Antibody Fv design against an Imperialibacter A/B barrel protein

The target was a stress-response A/B barrel domain-containing protein from Imperialibacter, and the sequence used may represent a single domain of it.

Target sequence: MDSQRRSFLKKGTGLLGLLGLGTYSFAKTKTMKDSSVNFYHVVYFWLKDPSEANKKTFLSHVKEYTGSIDVIKERFIGTPADTNRPVIDNTYTFSIVLAFDSKKDQDAYQEHPVHLAFVEKAQHMWSKVQVYDSVKV

The site was a helical stretch near the target's C-terminus, together with the adjoining loops and strand. The binder was an antibody Fv, numbered here sequentially along each chain. Its residues are marked heavy or light, and all others belong to the target.

Starting design: VH: EVQLLESGGGLVQPGGSLRLSCAASGFPFKYYTMNWVRQAPGKGLEWVSSINGLTDDTYYADSLKGRFTISRDNSKNTLYLQMNSLRAEDTAVYYCARLFWNTLDIWGQGTLVTVSS VL: QSVLTQPPSASGTPGQRVTISCTGTSSNIGGGNAVSWYQQLPGTAPKLLIYGDDQRPSGVPNRFSGSKSGTSASLAISGLRSEDFADYYCGTEDNSGNRAVFGGGTRLEIK

Folding the sequences together gives this model.
């Protein structure tokens, strides 16, 4: 939406040609950045006990930490899709895709206190983790 | 560089006490569960104790409960094991090890404790 | 007795493949807890060799591989070399995640 937006001075201009150019800032709308993202960190988790209660707890941990680390530019948190081709591994419990501008930002994420705290408190919940790190072609 | 460096081992008489230290460097120590693991001469690895990162909750091998106390000082990046009422069967090399992603990924070189008259 | 059961020894000749078993219970491996393998060269501290059942840390050659099924895990070493003479330990956590448990160790001889 909208290539700009703006505020304006009320006293000088509002009197005459009411600033019909609404430079209203849309309230706190995050601007979607064009693809400066050059690094994807893709993680699959298998929980030891994927009960509904444990899935809910683990998901809350994931949402909390991934929402608190500013170098994460985009995030996707998912569950296995209903697809069944032989090349598909749909046995995982949750998937996470984290987008970074660079490997440097991913390295900072790995050492980030919020990420370390997540690992410390949640690592006993999973039986397996699989990670794919990739850079943009 | 991530490093763990144990110290404080030595010769001690049965019934005596000894405090082991493990100096950690190269990582934010307080976020990690830390462990003591021992190995008697010619024997296998035996888990002794752990202290959780962030919470400082402590856990001990059942046979050692009450004689050993694990602790940490996050301001000094140092793990401790206070060993009291030592017995000959406590003779071992004592390792500190870091837990990360459900594994003991970094080990120190160990410090030898010998309990003998 | 160790919590996890390993054969006390194994042997092979250079170039061969050997496997080392690690048997646990429902209270550890069978609870879905990840298995690690540690290599201990003579006179040295243990070193992480395999984590997460089957993953290699940086610097570990791909001739080392791990697997897990049910209450048991296995370390396979292909293309045996004389420097593989060591003790090998499996390790995991109990179901609480607060206690580490180890196998008794397997001395690998290269003949």
């Amino acid at each position: 939406m909208d290539s700009q937006r703006r505020s304006f001075l009320k006293k000088g201009t509002g009197l005459l040609g009411l600033l019909g150019l609404g430079t209203y800032s849309f309230a706190k709308t995050k601007t979607m950045k064009d693809s400066s993202v050059n690094f994807y960190h893709v993680v699959y988790f298998w929980l030891k006990d994927p009960s509904e209660a444990n899935k809910k707890t683990f998901l809350s941990h994931v949402k909390e930490y991934t929402g608190s680390i500013d170098v994460i530019k985009e995030r996707f948190i998912g569950t296995p899709a209903d697809t069944n081709r032989p090349v598909i591994d749909n046995t995982y419990t949750f998937s996470i895709v984290l987008a970074f501008d660079s490997k440097k930002d991913q390295d900072a994420y790995q050492e980030h206190p919020v990420h370390l705290a997540f690992v410390e408190k949640a690592q006993h919940m999973w039986s397996k983790v699989q990670v794919y790190d990739s850079v943009k072609v | 560089e991530v490093q763990l460096l144990e110290s404080g081992g030595g010769l001690v008489q049965p019934g005596g006490s000894l405090r082991l230290s493990c100096a950690a460097s190269g990582f934010p120590f307080k976020y990690y569960t830390m462990n003591w693991v021992r190995q008697a001469p010619g024997k296998g690895l035996e888990w002794v104790s752990s202290i959780n990162g962030l919470t400082d909750d402590t856990y001990y091998a059942d046979s050692l409960k009450g004689r050993f106390t694990i602790s940490r000082d996050n301001s000094k990046n140092t793990l401790y094991l206070q060993m009291n009422s030592l017995r000959a069967e406590d003779t071992a090399v004592y390792y500190c090890a870091r837990l990360f992603w459900n594994t003991l990924d970094i080990w120190g070189q160990g410090t030898l404790v010998t309990v003998s008259s | 007795q160790s919590v996890l059961t390993q054969p006390p020894s194994a042997s092979g000749t250079p170039g061969q493949r050997v496997t080392i078993s690690c048997t646990g219970t429902s209270s550890n491996i069978g609870g879905g807890n990840a298995v690690s393998w540690y290599q201990q060269l003579p006179g040295t501290a243990p070193k992480l060799l395999i984590y997460g059942d089957d993953q290699r840390p940086s610097g570990v050659p791909n001739r080392f591989s791990g697997s897990k099924s049910g209450t048991s895990a296995s370390l396979a070493i292909s293309g045996l070399r004389s420097e593989d003479f060591a003790d090998y330990y499996c390790g995991t956590e109990d179901n609480s995640g607060n206690r580490a448990v180890f196998g008794g160790g397997t001395r690998l001889e290269i003949k």

All structures, gains, losses and ties below were computed, not measured.

In the starting model, heavy Pro28, Tyr31 and Tyr32 of CDR-H1 gathered around Leu116. Heavy Thr33 and, in CDR-H2, heavy Gly53 hydrogen-bonded to Glu120. CDR-H3 ran from Leu116 and Val119 to Gln123, Trp126 and Val129, while light Asn33 met Lys48. Each candidate was built on, and compared with, the best design so far, called the parent.

1. The heavy Leu54 to Arg candidate was predicted to bind far more weakly than the parent. In CDR-H2, leucine had rested against Ala117 and Glu120. Arginine kept Ala117 and hydrogen-bonded to Glu120 through its backbone, but its side chain lay against Lys121 and formed no salt bridge. A positive charge beside that lysine was probably a poor exchange for a compact nonpolar contact.

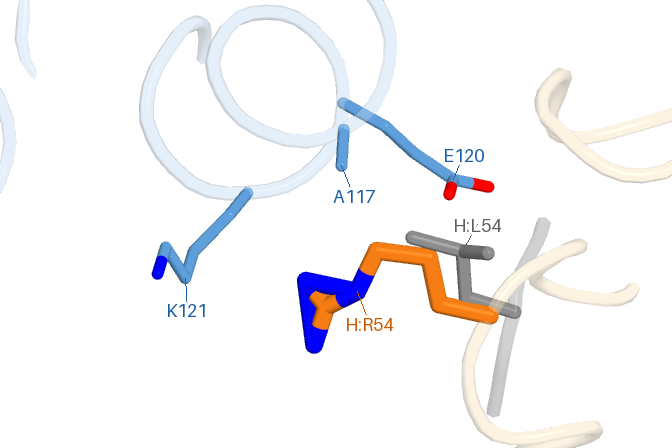
Heavy Leu54 to Arg beside Ala117, Glu120 and Lys121, with the old side chain in gray, the new one in orange and target residues in blue. Throughout, dashed lines are the polar contacts of just the one model drawn; some don't hold up in repeat predictions, and the text doesn't count them.

2. For heavy Tyr31 to Pro with heavy Tyr32 to Pro, the prediction was essentially no change from the parent. Heavy Pro31 held Leu116 but gave up Pro113, and heavy Pro32 left Leu116 and only grazed Glu120. Elsewhere, heavy Asn102 gained a hydrogen bond to Trp126, and light Asn33 stopped packing against Lys48. Prolines restrict backbone motion, so a stiffer CDR-H1 may have offset the lost surface. The parent was retained.

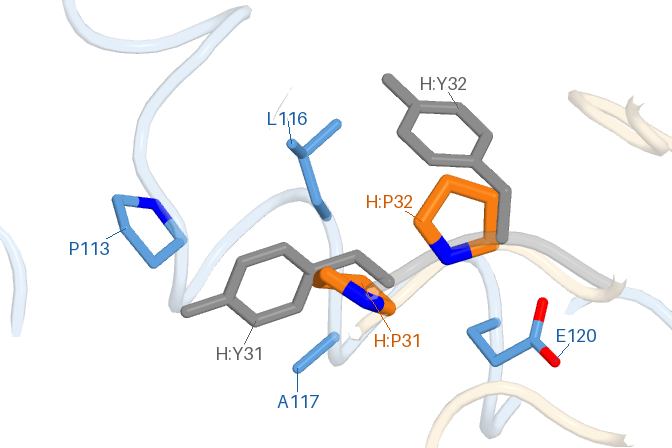
Heavy Tyr31 to Pro and heavy Tyr32 to Pro, with Pro113, Leu116, Ala117 and Glu120.

3. With heavy Gly53 to Leu, modelled binding showed a large loss relative to the parent. The glycine backbone had hydrogen-bonded to Glu120, whereas the candidate could not be placed on the target with confidence. Glycine allows close approach and unusual backbone angles, and leucine may have denied CDR-H2 either.

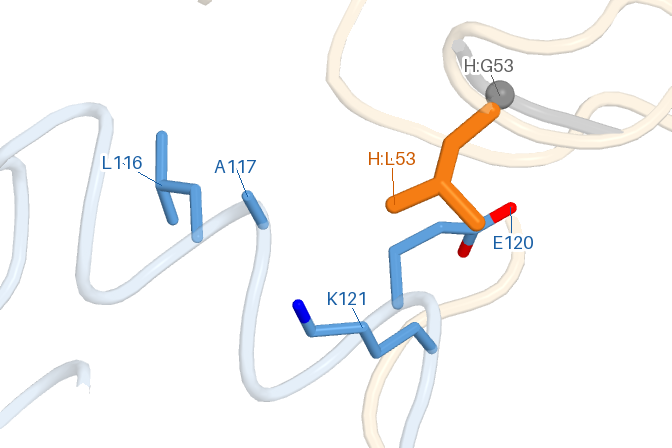
Heavy Gly53 to Leu, laid onto the parent's pose, with Leu116, Ala117, Glu120 and Lys121.

4. The candidate combining heavy Tyr31 to Trp and light Gly32 to Arg was expected to bind more weakly than the parent. Tryptophan kept Pro113 and Leu116 and added Ala117. In CDR-L1, glycine had only brushed Lys48 and Ser127; arginine pressed against Lys48, and light Asn33 lost its packing there. Like charges may have outweighed the larger ring's coverage, but neither mutation was tested alone.

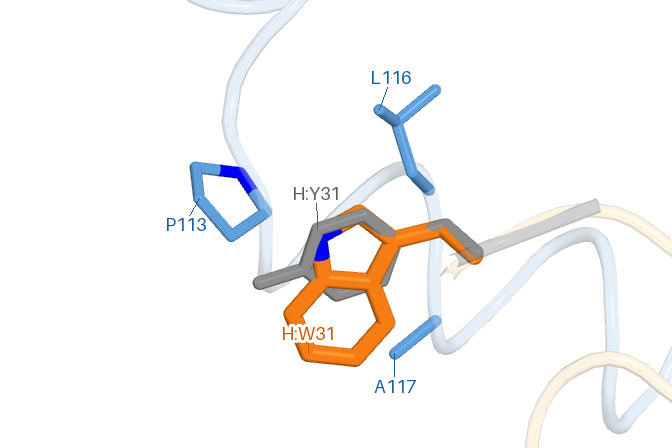
Heavy Tyr31 to Trp, with Pro113, Leu116 and Ala117.

5. Heavy Pro28 to Arg with light Ala100 to Ser gave a predicted improvement on the parent. Proline had reached only Leu116. Arginine lay along both Pro113 and Leu116 and hydrogen-bonded to the backbone of Glu111, a natural use of its long aliphatic stem and polar tip. Light position 100, in CDR-L3, had no lasting target contact before or after. Arginine was thus the likelier contributor, though it was not isolated. Both mutations were carried into the new parent, where heavy Tyr31 also reached Ala117.

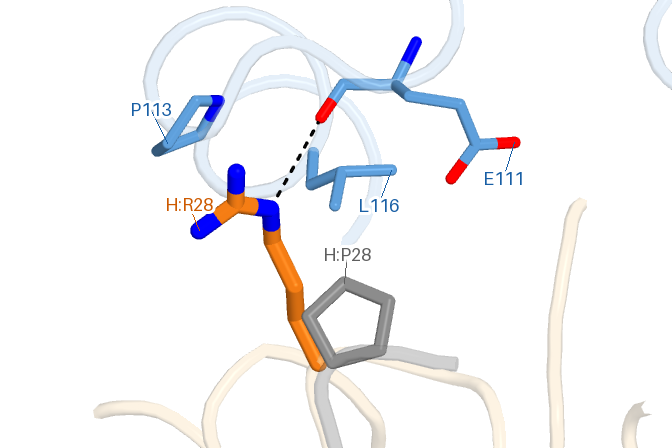
Heavy Pro28 to Arg, with Glu111, Pro113 and Leu116.

6. When heavy Tyr31 to Asp was paired with light Ser96 to Asn, computed binding fell far below the parent's. Aspartate retained Leu116 but lost Pro113 and Ala117, although heavy Tyr32 gained a hydrogen bond to Glu111. Light position 96, in CDR-L3, skimmed His124 with either side chain. A short, charged group on a nonpolar patch was a plausible cause, but a share for the light mutation could not be excluded.

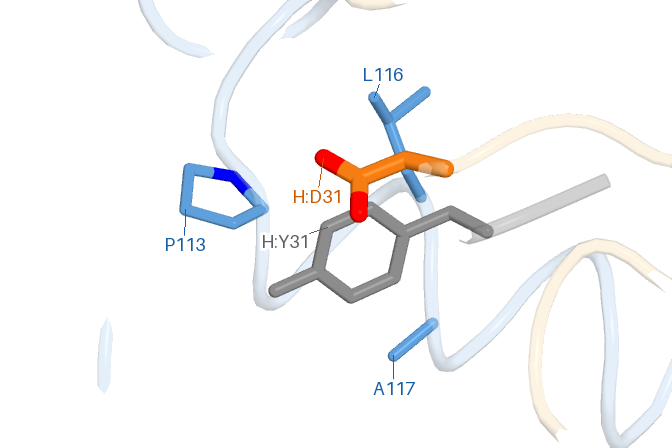
Heavy Tyr31 to Asp, with Pro113, Leu116 and Ala117.

7. The candidate carrying heavy Thr103 to Leu and light Asn95 to Thr was predicted to bind less well than the parent. Heavy position 103, in CDR-H3, made no persistent target contact in either form, and light position 95, in CDR-L3, lost its marginal touch on Lys48. Heavy Trp101 gained Phe45, the light Gly32 backbone hydrogen-bonded to Ser127, and light Glu93 formed a salt bridge with Lys48, while light Asn33 lost its hydrogen bond to that lysine. These shifts did not clearly explain the decline.

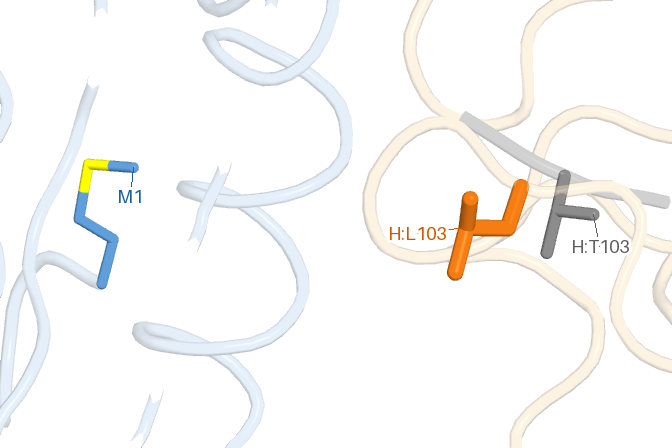
Heavy Thr103 to Leu, with the target's Met1.

8. For heavy Asn102 to His with light Tyr51 to Asn, the calculation indicated a steep regression from the parent. Asparagine, in CDR-H3, had packed against Gln123 and hydrogen-bonded to it and to Trp126. Histidine kept the hydrogen bonds to Gln123 but moved its packing to Trp126, bonding to that residue's backbone. Heavy Trp101 gained Phe45, and light Asn33 lost its hydrogen bond to Lys48. Light position 51, in the framework, had no stable target contact either way. The poorer fit against Gln123 may have mattered, as may the removal of a framework ring that could support the loops.

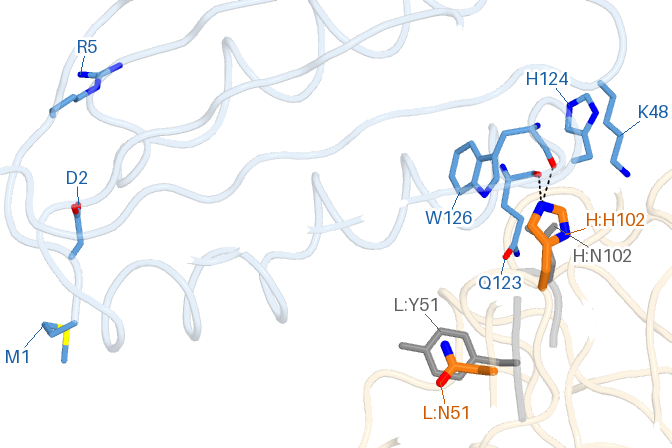
Heavy Asn102 to His and light Tyr51 to Asn, with Met1, Asp2, Arg5, Lys48, Gln123, His124 and Trp126.

9. With heavy Leu99 to Phe, modelled binding showed a gain over the parent. Leucine, at the start of CDR-H3, had scarcely reached Gln123, whereas phenylalanine packed against it. The broad, flat ring probably filled a gap beside the glutamine. This candidate became the parent.

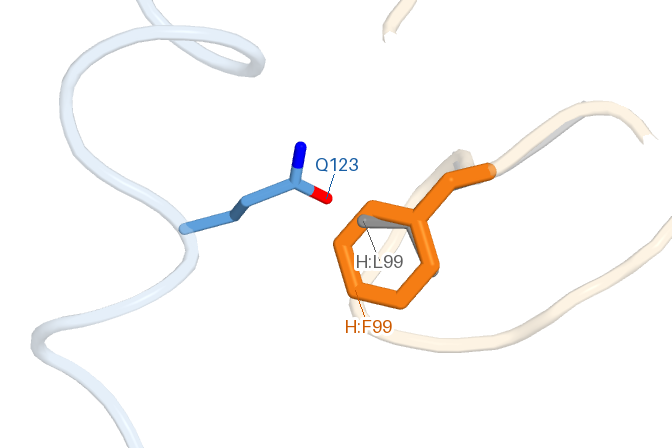
Heavy Leu99 to Phe, with Gln123.

10. The heavy Tyr32 to Asp candidate was expected to bind much more weakly than the parent. Tyrosine had lain against Leu116, and with aspartate no reliable binding arrangement emerged. Since the double-proline candidate had tolerated losing this ring, the likelier problem was a negative charge beside nonpolar Leu116 and acidic Glu120.

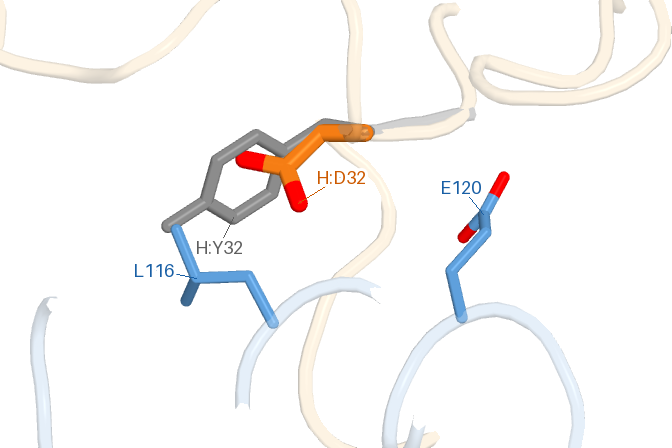
Heavy Tyr32 to Asp, laid onto the parent's pose, with Leu116 and Glu120.

11. Heavy Tyr31 to Ala came out as a predicted step down from the parent. Alanine still touched Leu116 but could not span Pro113 and Ala117, suggesting that the ring's coverage was useful. Proline had also contacted only Leu116 without a penalty, but it had come with a second proline and in an earlier parent.

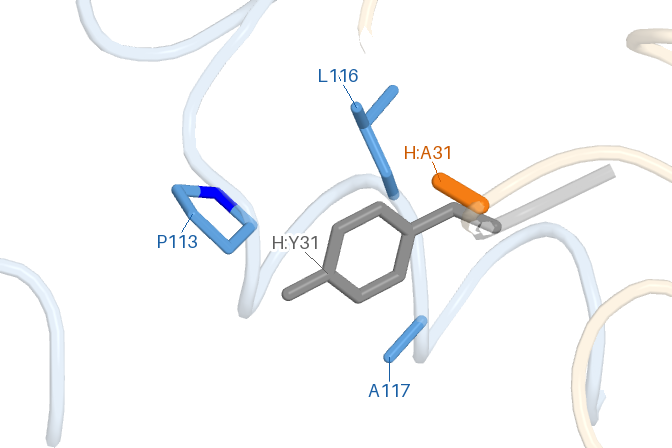
Heavy Tyr31 to Ala, with Pro113, Leu116 and Ala117.

12. For heavy Asn102 to Gly, the computed result was a large loss of binding relative to the parent. Glycine kept the hydrogen bond from its own backbone to Gln123, but the side-chain bond to the Gln123 backbone and the packing both disappeared. Histidine had lost that packing too, which suggested that asparagine's close fit mattered alongside its hydrogen bonding.

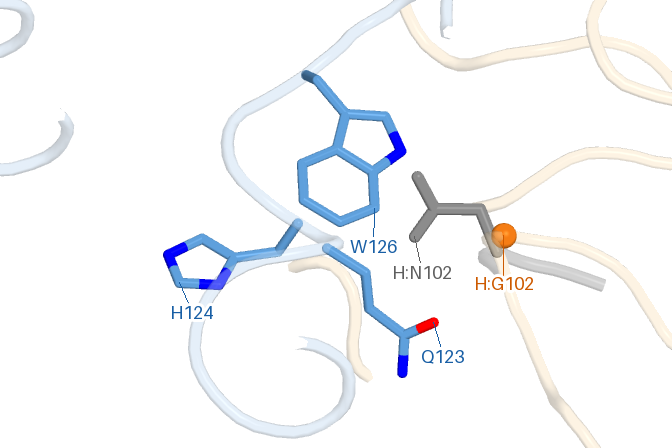
Heavy Asn102 to Gly, with Gln123, His124 and Trp126.

13. The candidate with heavy Phe100 to His and light Ala34 to Pro was predicted to bind more strongly than the parent. In CDR-H3, histidine kept Val119 but relinquished Leu116. In CDR-L1, proline settled against Ser127, which alanine had hardly reached. That contact and a firmer loop may have helped, or the smaller, more polar ring may have suited its surroundings; the effects were not separated. Both mutations were carried forward.

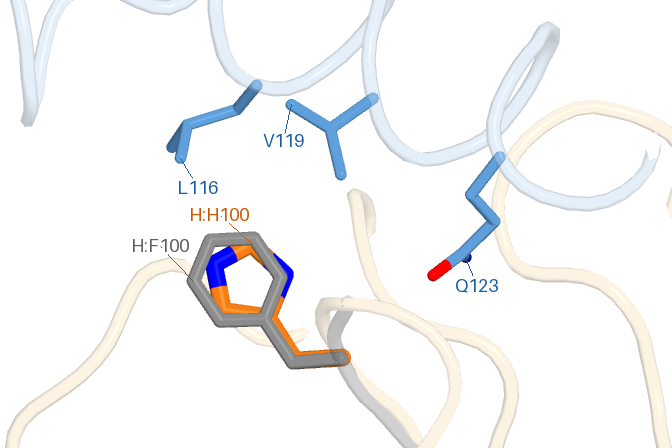
Heavy Phe100 to His, with Leu116, Val119 and Gln123.

14. Heavy Tyr32 to Trp was modelled as a severe regression from the parent. Tyrosine had packed against Leu116, but the tryptophan candidate yielded no trustworthy placement on the target. Because the smaller proline had been tolerated, excess bulk was a reasonable inference.

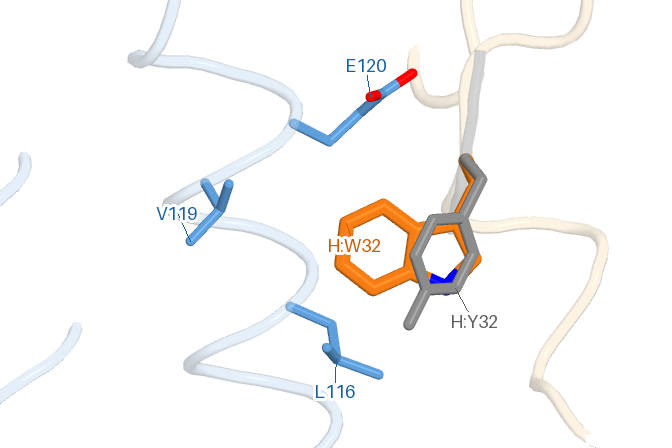
Heavy Tyr32 to Trp, laid onto the parent's pose, with Leu116, Val119 and Glu120.

The best design overall was candidate 13, carrying heavy Pro28 to Arg, Leu99 to Phe and Phe100 to His, with light Ala34 to Pro and Ala100 to Ser. It was predicted to bind far better than the starting design, and its interface was modelled with confidence.

Final design: VH: EVQLLESGGGLVQPGGSLRLSCAASGFRFKYYTMNWVRQAPGKGLEWVSSINGLTDDTYYADSLKGRFTISRDNSKNTLYLQMNSLRAEDTAVYYCARFHWNTLDIWGQGTLVTVSS VL: QSVLTQPPSASGTPGQRVTISCTGTSSNIGGGNPVSWYQQLPGTAPKLLIYGDDQRPSGVPNRFSGSKSGTSASLAISGLRSEDFADYYCGTEDNSGNRSVFGGGTRLEIK

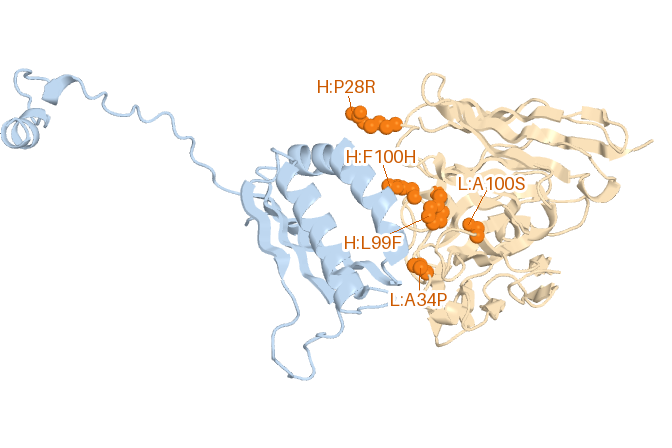
The final complex, with the target in pale blue, the binder in pale orange and side chains that differ from the start as orange spheres.

Overall, the predictions favored covering the nonpolar patch of Pro113, Leu116 and Ala117 with tyrosines at heavy 31 and 32, extended by an arginine at heavy 28 that reached the Glu111 backbone. Around Glu120 they favored glycine at heavy 53 and nonpolar leucine at heavy 54, beside the hydrogen-bonding heavy Thr33. At Gln123 they favored an aromatic ring at heavy 99 and a small amide at heavy 102. Heavy His100 on Val119 and light Pro34 on Ser127 were favored as a pair. Heavy Trp101, spanning Val119, Trp126 and Val129, and light Asn33, bonded to Lys48, completed the interface but were never varied.

The predictions disfavored added bulk at heavy 32 or 53, aspartate in CDR-H1 beside Leu116, arginine beside Lys121 and perhaps Lys48, and trimming heavy 31 to alanine or heavy 102 to glycine. Extra contacts alone did not ensure better predicted binding.